The surface this nanobody covers on its target, an antibiotic biosynthesis monooxygenase from Actinomycetes, spans a helical face, a loop and an adjoining stretch of strand. It offers hydrophobic side chains, charged groups and exposed backbone.

Target sequence: MIVRLWRAAVLTGQELEYDAFARDVSQPMFEQQEGFRGVMFSRSGERCLVITLWADQASLETLAASPRYHETVKRISALIQPETTTEVYEVQGGNLTGTSRTG

Starting nanobody: EVQLVESGGGLVQPGGSLTLSCAASGFTFSSSPMAWYRQAPGKKRELVAYIFDDSTTNYMDSVKGRFTISRDNAKNSVYLQMNSLRAEDTAVYYCAKVDPVYFSAYGDYIDYWGQGTLVTVSS

Predicted structure:
Amino acid sequence: MIVRLWRAAVLTGQELEYDAFARDVSQPMFEQQEGFRGVMFSRSGERCLVITLWADQASLETLAASPRYHETVKRISALIQPETTTEVYEVQGGNLTGTSRTG
Amino acid sequence: EVQLVESGGGLVQPGGSLTLSCAASGFTFSSSPMAWYRQAPGKKRELVAYIFDDSTTNYMDSVKGRFTISRDNAKNSVYLQMNSLRAEDTAVYYCAKVDPVYFSAYGDYIDYWGQGTLVTVSS
């Protein structure tokens, strides 16, 4: 399983529009993707952290080729500073409360 | 194999202009987003501008209005028109094939870097 961390800064005064975009546009887009396993949208003021979980690296490559993802990226760019960062890690263990787990 | 060859750098006075070019091969260029990055001495490599396959663009604030990224899918090429150059634009410029899922302002997940092309803005 892969975790992807995306960080950005929302343009001043666009925080509510960004939150609505995350809820109404980004989340449905992610949920329709092959291999999607979860998303958390979070902010500290203007600082955004979006965490997504994916079955494997191939799922991320499928997302990267998705026209819906490309369109979502283009649209969100109007609400954020261009200086975004991405980190990708292989999940080594752990769990999330509220879903079935082994053991 | 992916190959990216940057050219067009040189010495230019403040206020001057240059056009950078990048010839790409070894991948399906017409469907790949592309970017220009730059690295000044002693600094991290940083994003300059980026262009989607449909020519939608985004620019760092420091270059917006002065630089224009463009692409020619028939020639497998990406360009950077740099106008109103300033001393702080002095850097080695690199083009890159970009995967939006791994996109970062520092290019941390880009594994194909050419030699770059040096732009020096000096009086």
């Amino acid at each position: 399983m892969i975790v992807r961390l995306w960080r950005a800064a929302v343009l001043t005064g666009q925080e509510l529009e960004y939150d609505a975009f995350a809820r109404d546009v980004s989340q449905p887009m992610f949920e329709q993707q092959e291999g999607f396993r979860g998303v958390m949208f979070s902010r500290s003021g203007e600082r955004c952290l979006v965490i997504t979980l994916w079955a494997d690296q191939a799922s991320l490559e499928t997302l990267a080729a998705s026209p819906r993802y490309h369109e979502t990226v283009k649209r969100i760019s109007a609400l954020i500073q261009p200086e975004t960062t991405t980190e990708v890690y292989e999940v080594q263990g752990g769990n999330l409360t509220g879903t079935s787990r082994t053991g | 194999e992916v190959q990216l060859v940057e050219s067009g750098g040189g010495l230019v006075q403040p206020g001057g202009s240059l056009t950078l070019s990048c010839a790409a091969s070894g991948f399906t260029f017409s469907s790949s987003p592309m970017a220009w990055y730059r690295q000044a001495p002693g600094k991290k490599r940083e994003l300059v501008a980026y262009i989607f396959d449909d020519s939608t663009t985004n620019y760092m604030d420091s270059v917006k209005g002065r630089f224009t990224i463009s692409r020619d899918n028939a020639k497998n090429s990406v360009y950077l028109q740099m106008n109103s150059l300033r001393a702080e634009d002095t850097a080695v410029y690199y083009c890159a094939k970009v995967d939006p899922v791994y996109f970062s302002a520092y290019g941390d997940y880009i594994d194909y870097w050419g030699q770059g092309t040096l732009v020096t803005v000096s009086s």

Residues are numbered sequentially along each chain, not by an antibody scheme. Each design makes one edit to the baseline, the best design so far. All structures and binding effects here are computed, not measured, and may be mistaken.

What happens with Asp99→Leu in the binder's CDR3, where the aspartate only grazes the target's Ala64?

Prediction: The modelled interface deteriorates sharply, and the starting design remains the baseline. The leucine variant cannot be placed reliably on the target. Since the aspartate makes so little contact, its polarity may matter for the loop's shape or its exposure to water.

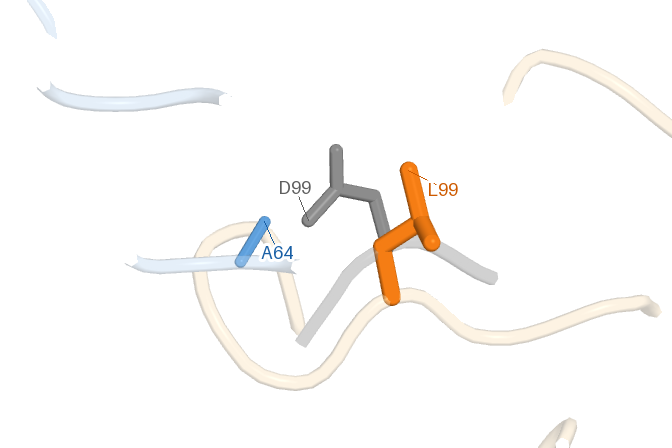
Asp99→Leu is shown with the old side chain in gray, the new one in orange and the target's Ala64 in blue. The close-ups each come from a single predicted structure, whose polar contacts are dashed; a bond that most other predictions lack is treated as absent in the text.

How does Asp99→Asn fare at the same lightly touching position beside the target's Ala64?

Prediction: This design is superior by the score and becomes the baseline. Asn99 brushes the target's Glu61 and Ala64, and the binder's Tyr102 gains a hydrogen bond to Glu61. Asparagine probably helps by removing a negative charge near that glutamate while, unlike leucine, staying polar.

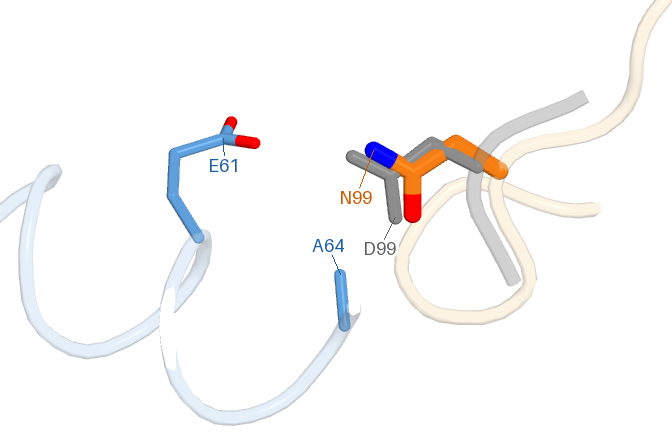
Asp99→Asn is shown beside the target's Glu61 and Ala64.

In CDR2, the binder's Tyr50 makes only glancing contact with the target's Ser77 and Pro82. What does Tyr50→Leu do?

Prediction: Predicted binding is essentially unchanged, and the baseline keeps its tyrosine. Leu50 has no consistent contact with the target, and the binder's Pro100 stops resting against the target's His70. Neither loss appears to cost much in this setting.

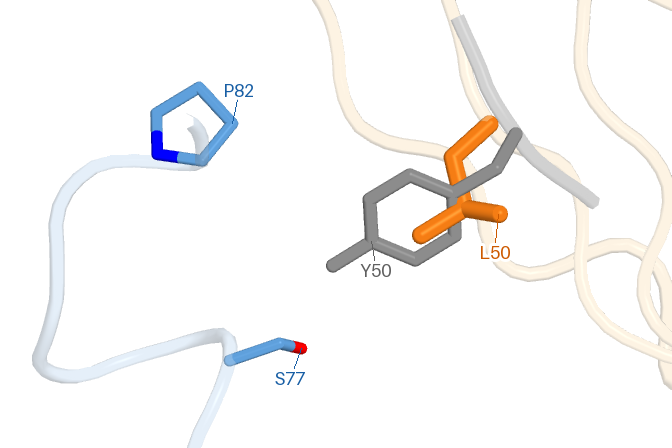
Tyr50→Leu appears with the target's Ser77 and Pro82.

The binder's Tyr109, in CDR3, lies against Glu87 on the target's strand and hydrogen-bonds to the backbone of Val88. What follows from Tyr109→Trp?

Prediction: The design is inferior by the score, so Tyr109 stays. Tryptophan contacts Glu87 and Val88, but its hydrogen bond goes to the backbone of the target's Thr86, and the binder's Pro100 loses contact with His70. The tyrosine hydroxyl may be better placed for this strand than the indole nitrogen.

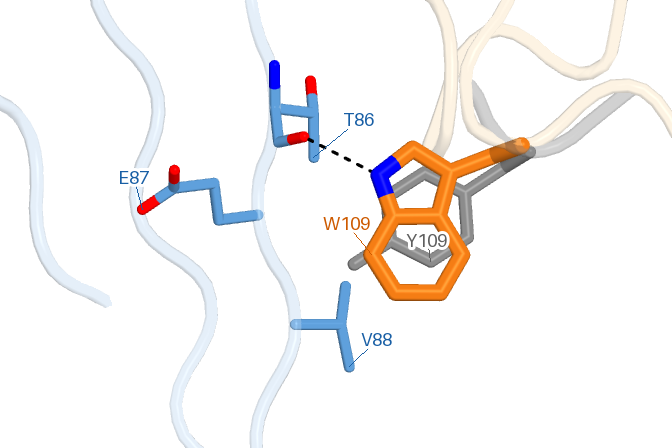
Tyr109→Trp is drawn with the target's Thr86, Glu87 and Val88.

Ser104 in the binder's CDR3 skims the target's Thr84, Thr85 and Thr86. What comes of adding a methyl group through Ser104→Thr?

Prediction: The modelled interface deteriorates, and the edit is dropped. Thr104 settles against Thr85, but the salt bridge from the binder's Asp53 to the target's Lys74 disappears, as does the bond from Tyr102 to the target's Glu61. The branched side chain may shift the loop at the expense of contacts elsewhere.

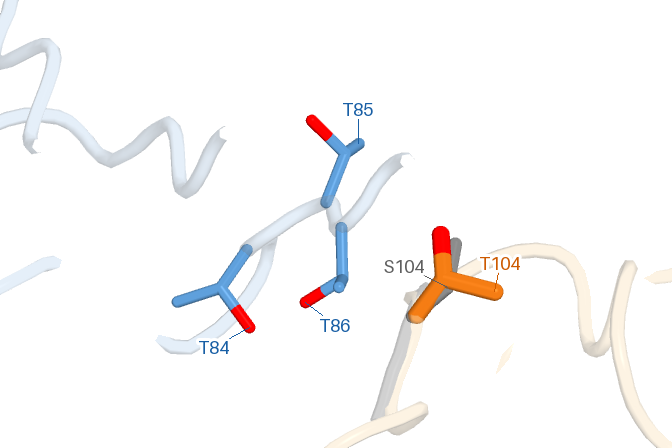
Ser104→Thr is shown alongside the target's Thr84, Thr85 and Thr86.

Next door, the binder's Phe103 hydrogen-bonds through its backbone to the target's Thr86. How does the larger ring of Phe103→Trp compare?

Prediction: Predicted binding is reduced, and phenylalanine is retained. The backbone bond survives, so the contacts do not explain the result.

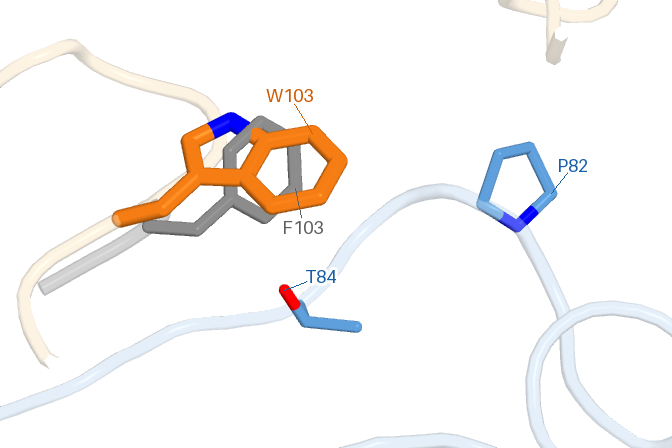
Phe103→Trp appears near the target's Pro82 and Thr84.

What is the effect of Asn58→Arg in CDR2, where the asparagine just reaches the target's Ser77 and Pro82?

Prediction: The modelled interface improves, and Arg58 joins Asn99 in the baseline. The arginine lies against Ser77 and hydrogen-bonds to both its side chain and its backbone. The binder also gains packing from Leu47 to Pro82, Phe52 to Ser77 and Pro100 to Val73. Arginine's reach and multiple donors probably suit the oxygen atoms at this end of the target's helix.

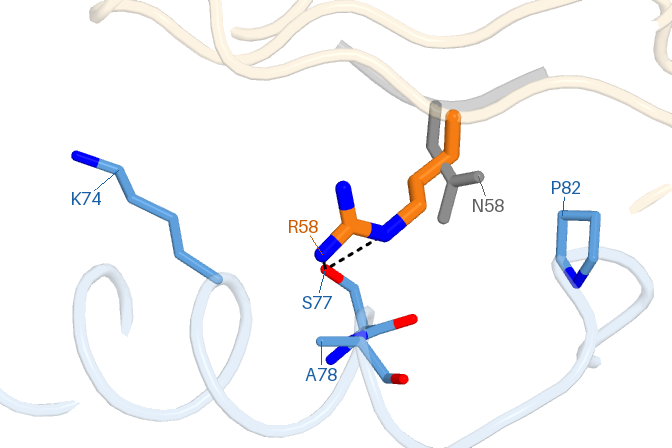
Asn58→Arg is drawn with the target's Lys74, Ser77, Ala78 and Pro82.

The binder's Ala105, in CDR3, sits against Glu83 in the target's loop and pairs backbone to backbone with Thr84. What does Ala105→Leu bring?

Prediction: This design is far inferior by the score and is set aside. No dependable bound arrangement emerges. Backbone pairing needs a close approach, which a bulky, branched side chain may obstruct.

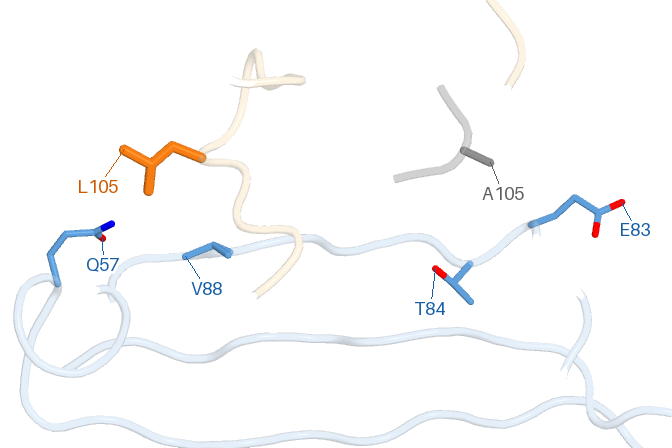
Ala105→Leu is laid onto the baseline's pose, with the target's Gln57, Glu83, Thr84 and Val88.

The binder's Arg58 now holds the target's Ser77 through packing and hydrogen bonds. How does Arg58→Tyr perform?

Prediction: Predicted binding is greatly reduced, so arginine stays. The variant's position on the target is uncertain. A rigid ring with a single hydroxyl probably cannot reproduce arginine's bonds, and it may crowd a spot that accommodates the smaller asparagine.

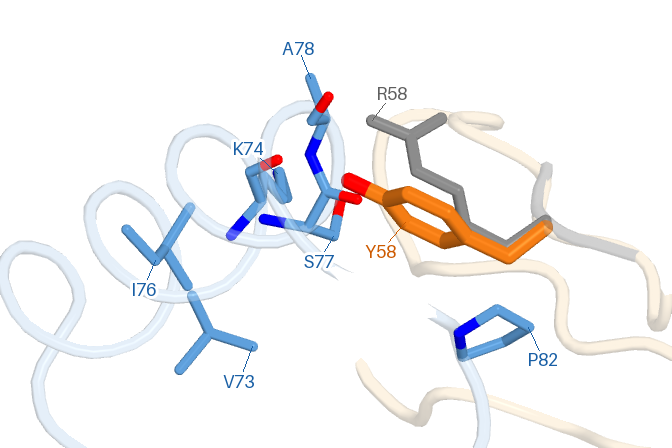
Arg58→Tyr is overlaid on the baseline's pose, among target residues including Lys74, Ser77, Ala78 and Pro82.

In the current baseline, Tyr102 of CDR3 hydrogen-bonds to the target's Gln57 and Glu61 and leans on Val88. What happens with Tyr102→Ser?

Prediction: The modelled interface deteriorates severely, and the baseline stands. The serine variant has no reliable placement. Although serine keeps a hydroxyl, it is presumably too short to reach the same partners, and it has no ring to cover Val88.

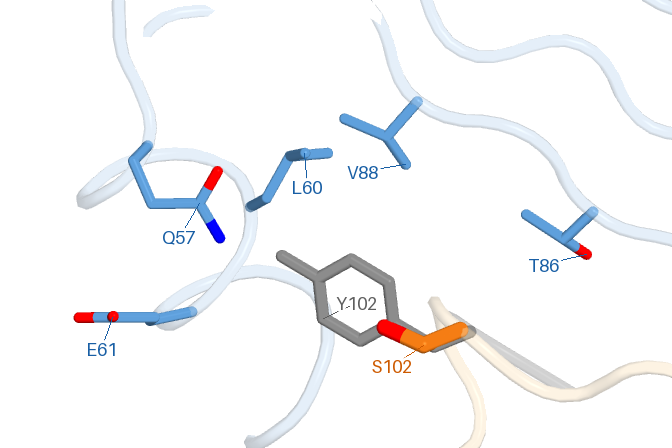
Tyr102→Ser is shown with the target's Gln57, Leu60, Glu61, Thr86 and Val88.

Phe52 in the binder's CDR2 lies across Val73, Lys74 and Ser77 on a target helix. What results from Phe52→Met, which swaps the ring for a flexible hydrophobic chain?

Prediction: By the score the design is far inferior, and Phe52 remains. Methionine merely grazes the target's His70. The binder also loses the Asp53 salt bridge to Lys74 and the packing of Leu47 against Pro82 and Pro100 against Val73. Hydrophobicity alone seems insufficient without a broad, flat ring.

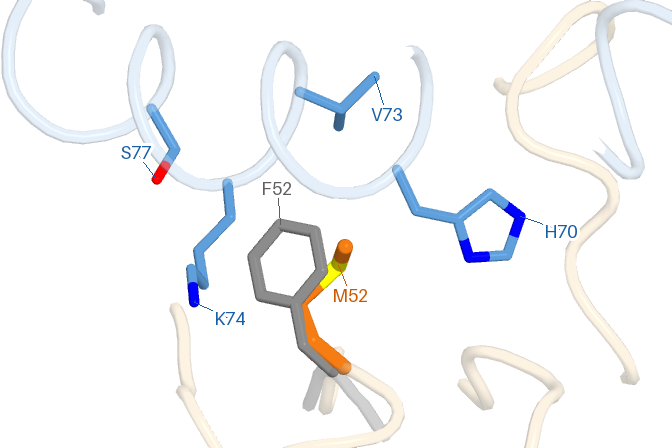
Phe52→Met appears with the target's His70, Val73, Lys74 and Ser77.

What about Ala105→Arg, which puts a positive charge where the binder's alanine touches the target's Glu83 and pairs with the Thr84 backbone?

Prediction: Predicted binding is reduced, and alanine is kept. Arg105 preserves both contacts but forms no salt bridge with Glu83, and the binder's Leu47 parts from the target's Pro82. Together with the larger penalty for leucine, this suggests a tight site that tolerates a flexible chain somewhat better than a branched one.

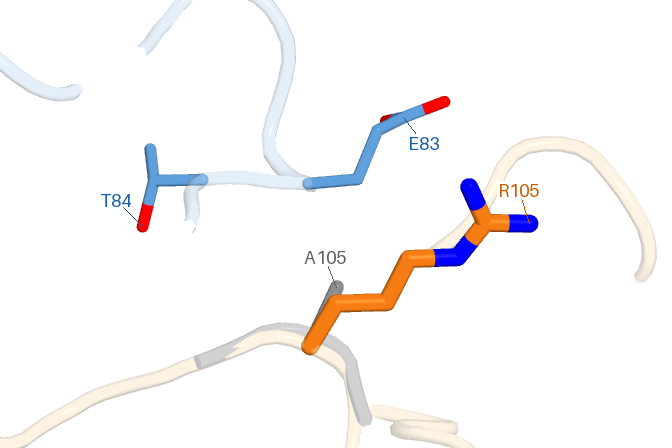
Ala105→Arg is drawn beside the target's Glu83 and Thr84.

Phe52→Glu places a negative charge where the binder's ring meets the target's Val73, Lys74 and Ser77. How does this design rank?

Prediction: It is far inferior by the score and is not carried forward. Glu52 touches only Lys74, without a salt bridge, and the binder's Arg58 loses its bond to the Ser77 side chain. The binder's Phe103 gains a backbone-to-backbone bond with Thr86, which apparently cannot make up for the lost coverage of the helix.

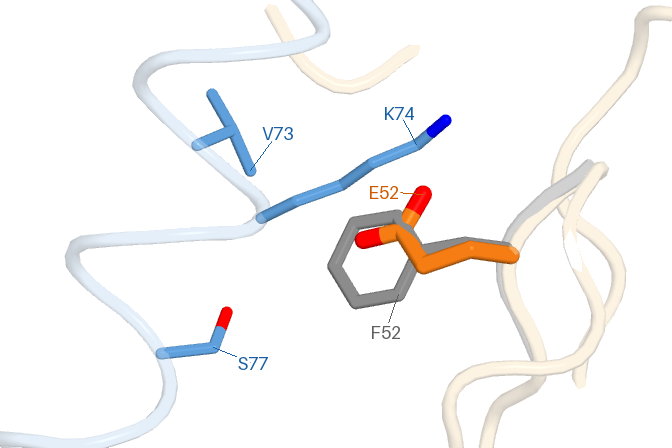
Phe52→Glu is shown against the target's Val73, Lys74 and Ser77.

The binder's Phe103 engages the target's Thr86 through a backbone hydrogen bond. What does Phe103→Ser change?

Prediction: Predicted binding is sharply reduced, leaving the baseline as it is. No trustworthy bound structure results. Since tryptophan also falls short, a ring of phenylalanine's size may support the shape of CDR3, though the contacts do not establish this.

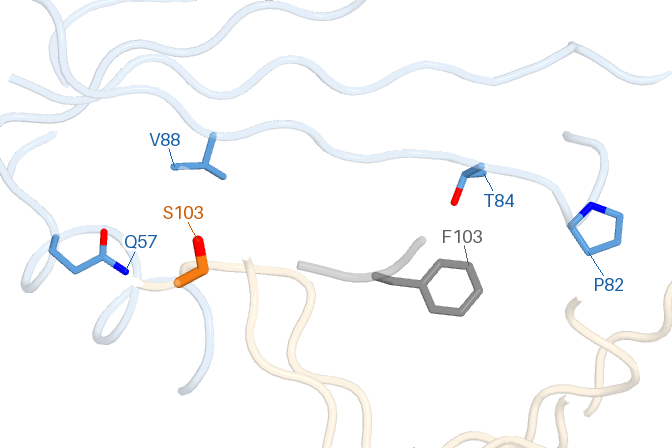
Phe103→Ser is laid onto the baseline's pose, with the target's Gln57, Pro82, Thr84 and Val88.

In CDR1, the binder's Pro33 has no consistent contact with the target. What comes of Pro33→Leu?

Prediction: Predicted binding is improved, and Leu33 enters the baseline. Leucine makes no lasting target contact either, and the salt bridge from the binder's Asp53 to Lys74 is lost, so the contacts do not account for the gain. An effect on the nanobody's own loop packing is possible.

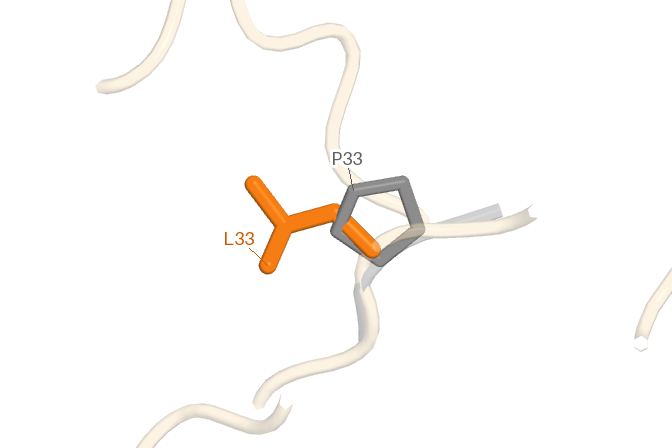
Pro33→Leu is shown with no target residue close enough to be drawn.

With Leu33 in place, the binder's Phe52 still covers the target's Val73, Lys74 and Ser77. How does the neutral, polar edit Phe52→Gln fare?

Prediction: The modelled interface deteriorates greatly, and the edit is discarded. Gln52 contacts only Lys74. The binder's Arg58 gives up Ala78 and its bond to the Ser77 side chain, reaching instead for the target's Ile80 backbone and Pro82. The binder's Tyr50 loses Pro82, while the Asp53 salt bridge returns. As with methionine and glutamate, the missing ring is the likely cause.

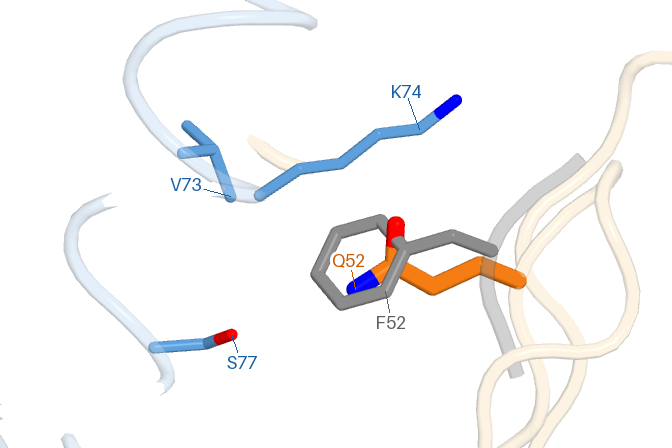
Phe52→Gln appears beside the target's Val73, Lys74 and Ser77.

In this baseline the binder's Tyr50 rests against the target's Pro82. What does Tyr50→His do?

Prediction: The design is inferior by the score, so tyrosine stays. His50 only brushes Pro82, and the binder's Arg58 loses contact with the target's Ala78. The smaller, more polar ring probably covers proline less well. Leucine's neutral result comes from a baseline in which this position is scarcely engaged, so the two are not directly comparable.

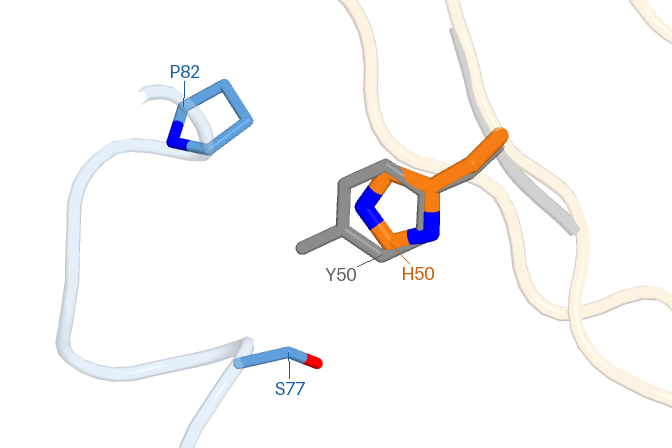
Tyr50→His is drawn with the target's Ser77 and Pro82.

The best design of the series carries Pro33→Leu/Asn58→Arg/Asp99→Asn. It is far superior to the start by the score, and its interface is predicted with confidence.

Final nanobody: EVQLVESGGGLVQPGGSLTLSCAASGFTFSSSLMAWYRQAPGKKRELVAYIFDDSTTRYMDSVKGRFTISRDNAKNSVYLQMNSLRAEDTAVYYCAKVNPVYFSAYGDYIDYWGQGTLVTVSS

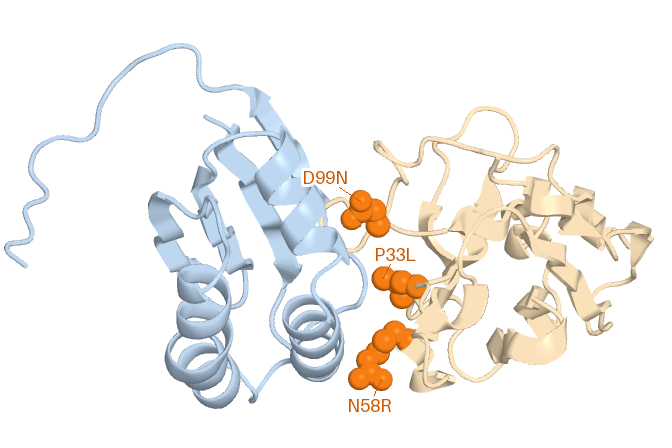
The whole final complex is shown with the target in pale blue, the binder in pale orange and the side chains of Pro33→Leu/Asn58→Arg/Asp99→Asn as orange spheres.

On the target's helical face, the predictions favor a binder with phenylalanine at 52, covering Val73, Lys74 and Ser77, and arginine at 58, hydrogen-bonding to Ser77. Around them, the binder's Asp54 forms a salt bridge with Lys74, and its Tyr50 and Met60 cover Pro82 in the target's loop.

In CDR3, they favor neutral, polar asparagine at 99, tyrosine at 102 to span the target's Gln57 and Val88, and phenylalanine at 103. Small residues suit 104 and 105, where the backbones meet, and tyrosine at 109 bonds to the target's strand. The binder's Pro100 and Val101 add packing around the target's Tyr69 and backbone hydrogen bonds, although no design tests them. In CDR1, leucine is preferred to proline at 33, apparently indirectly.

The predictions argue against removing the rings at binder positions 52, 102 and 103, enlarging the residues at 103, 104, 105 and 109, or placing leucine at 99, tyrosine at 58 or histidine at 50. They also favor keeping a well-fitting side chain over adding a charge merely because the target has an opposite one nearby.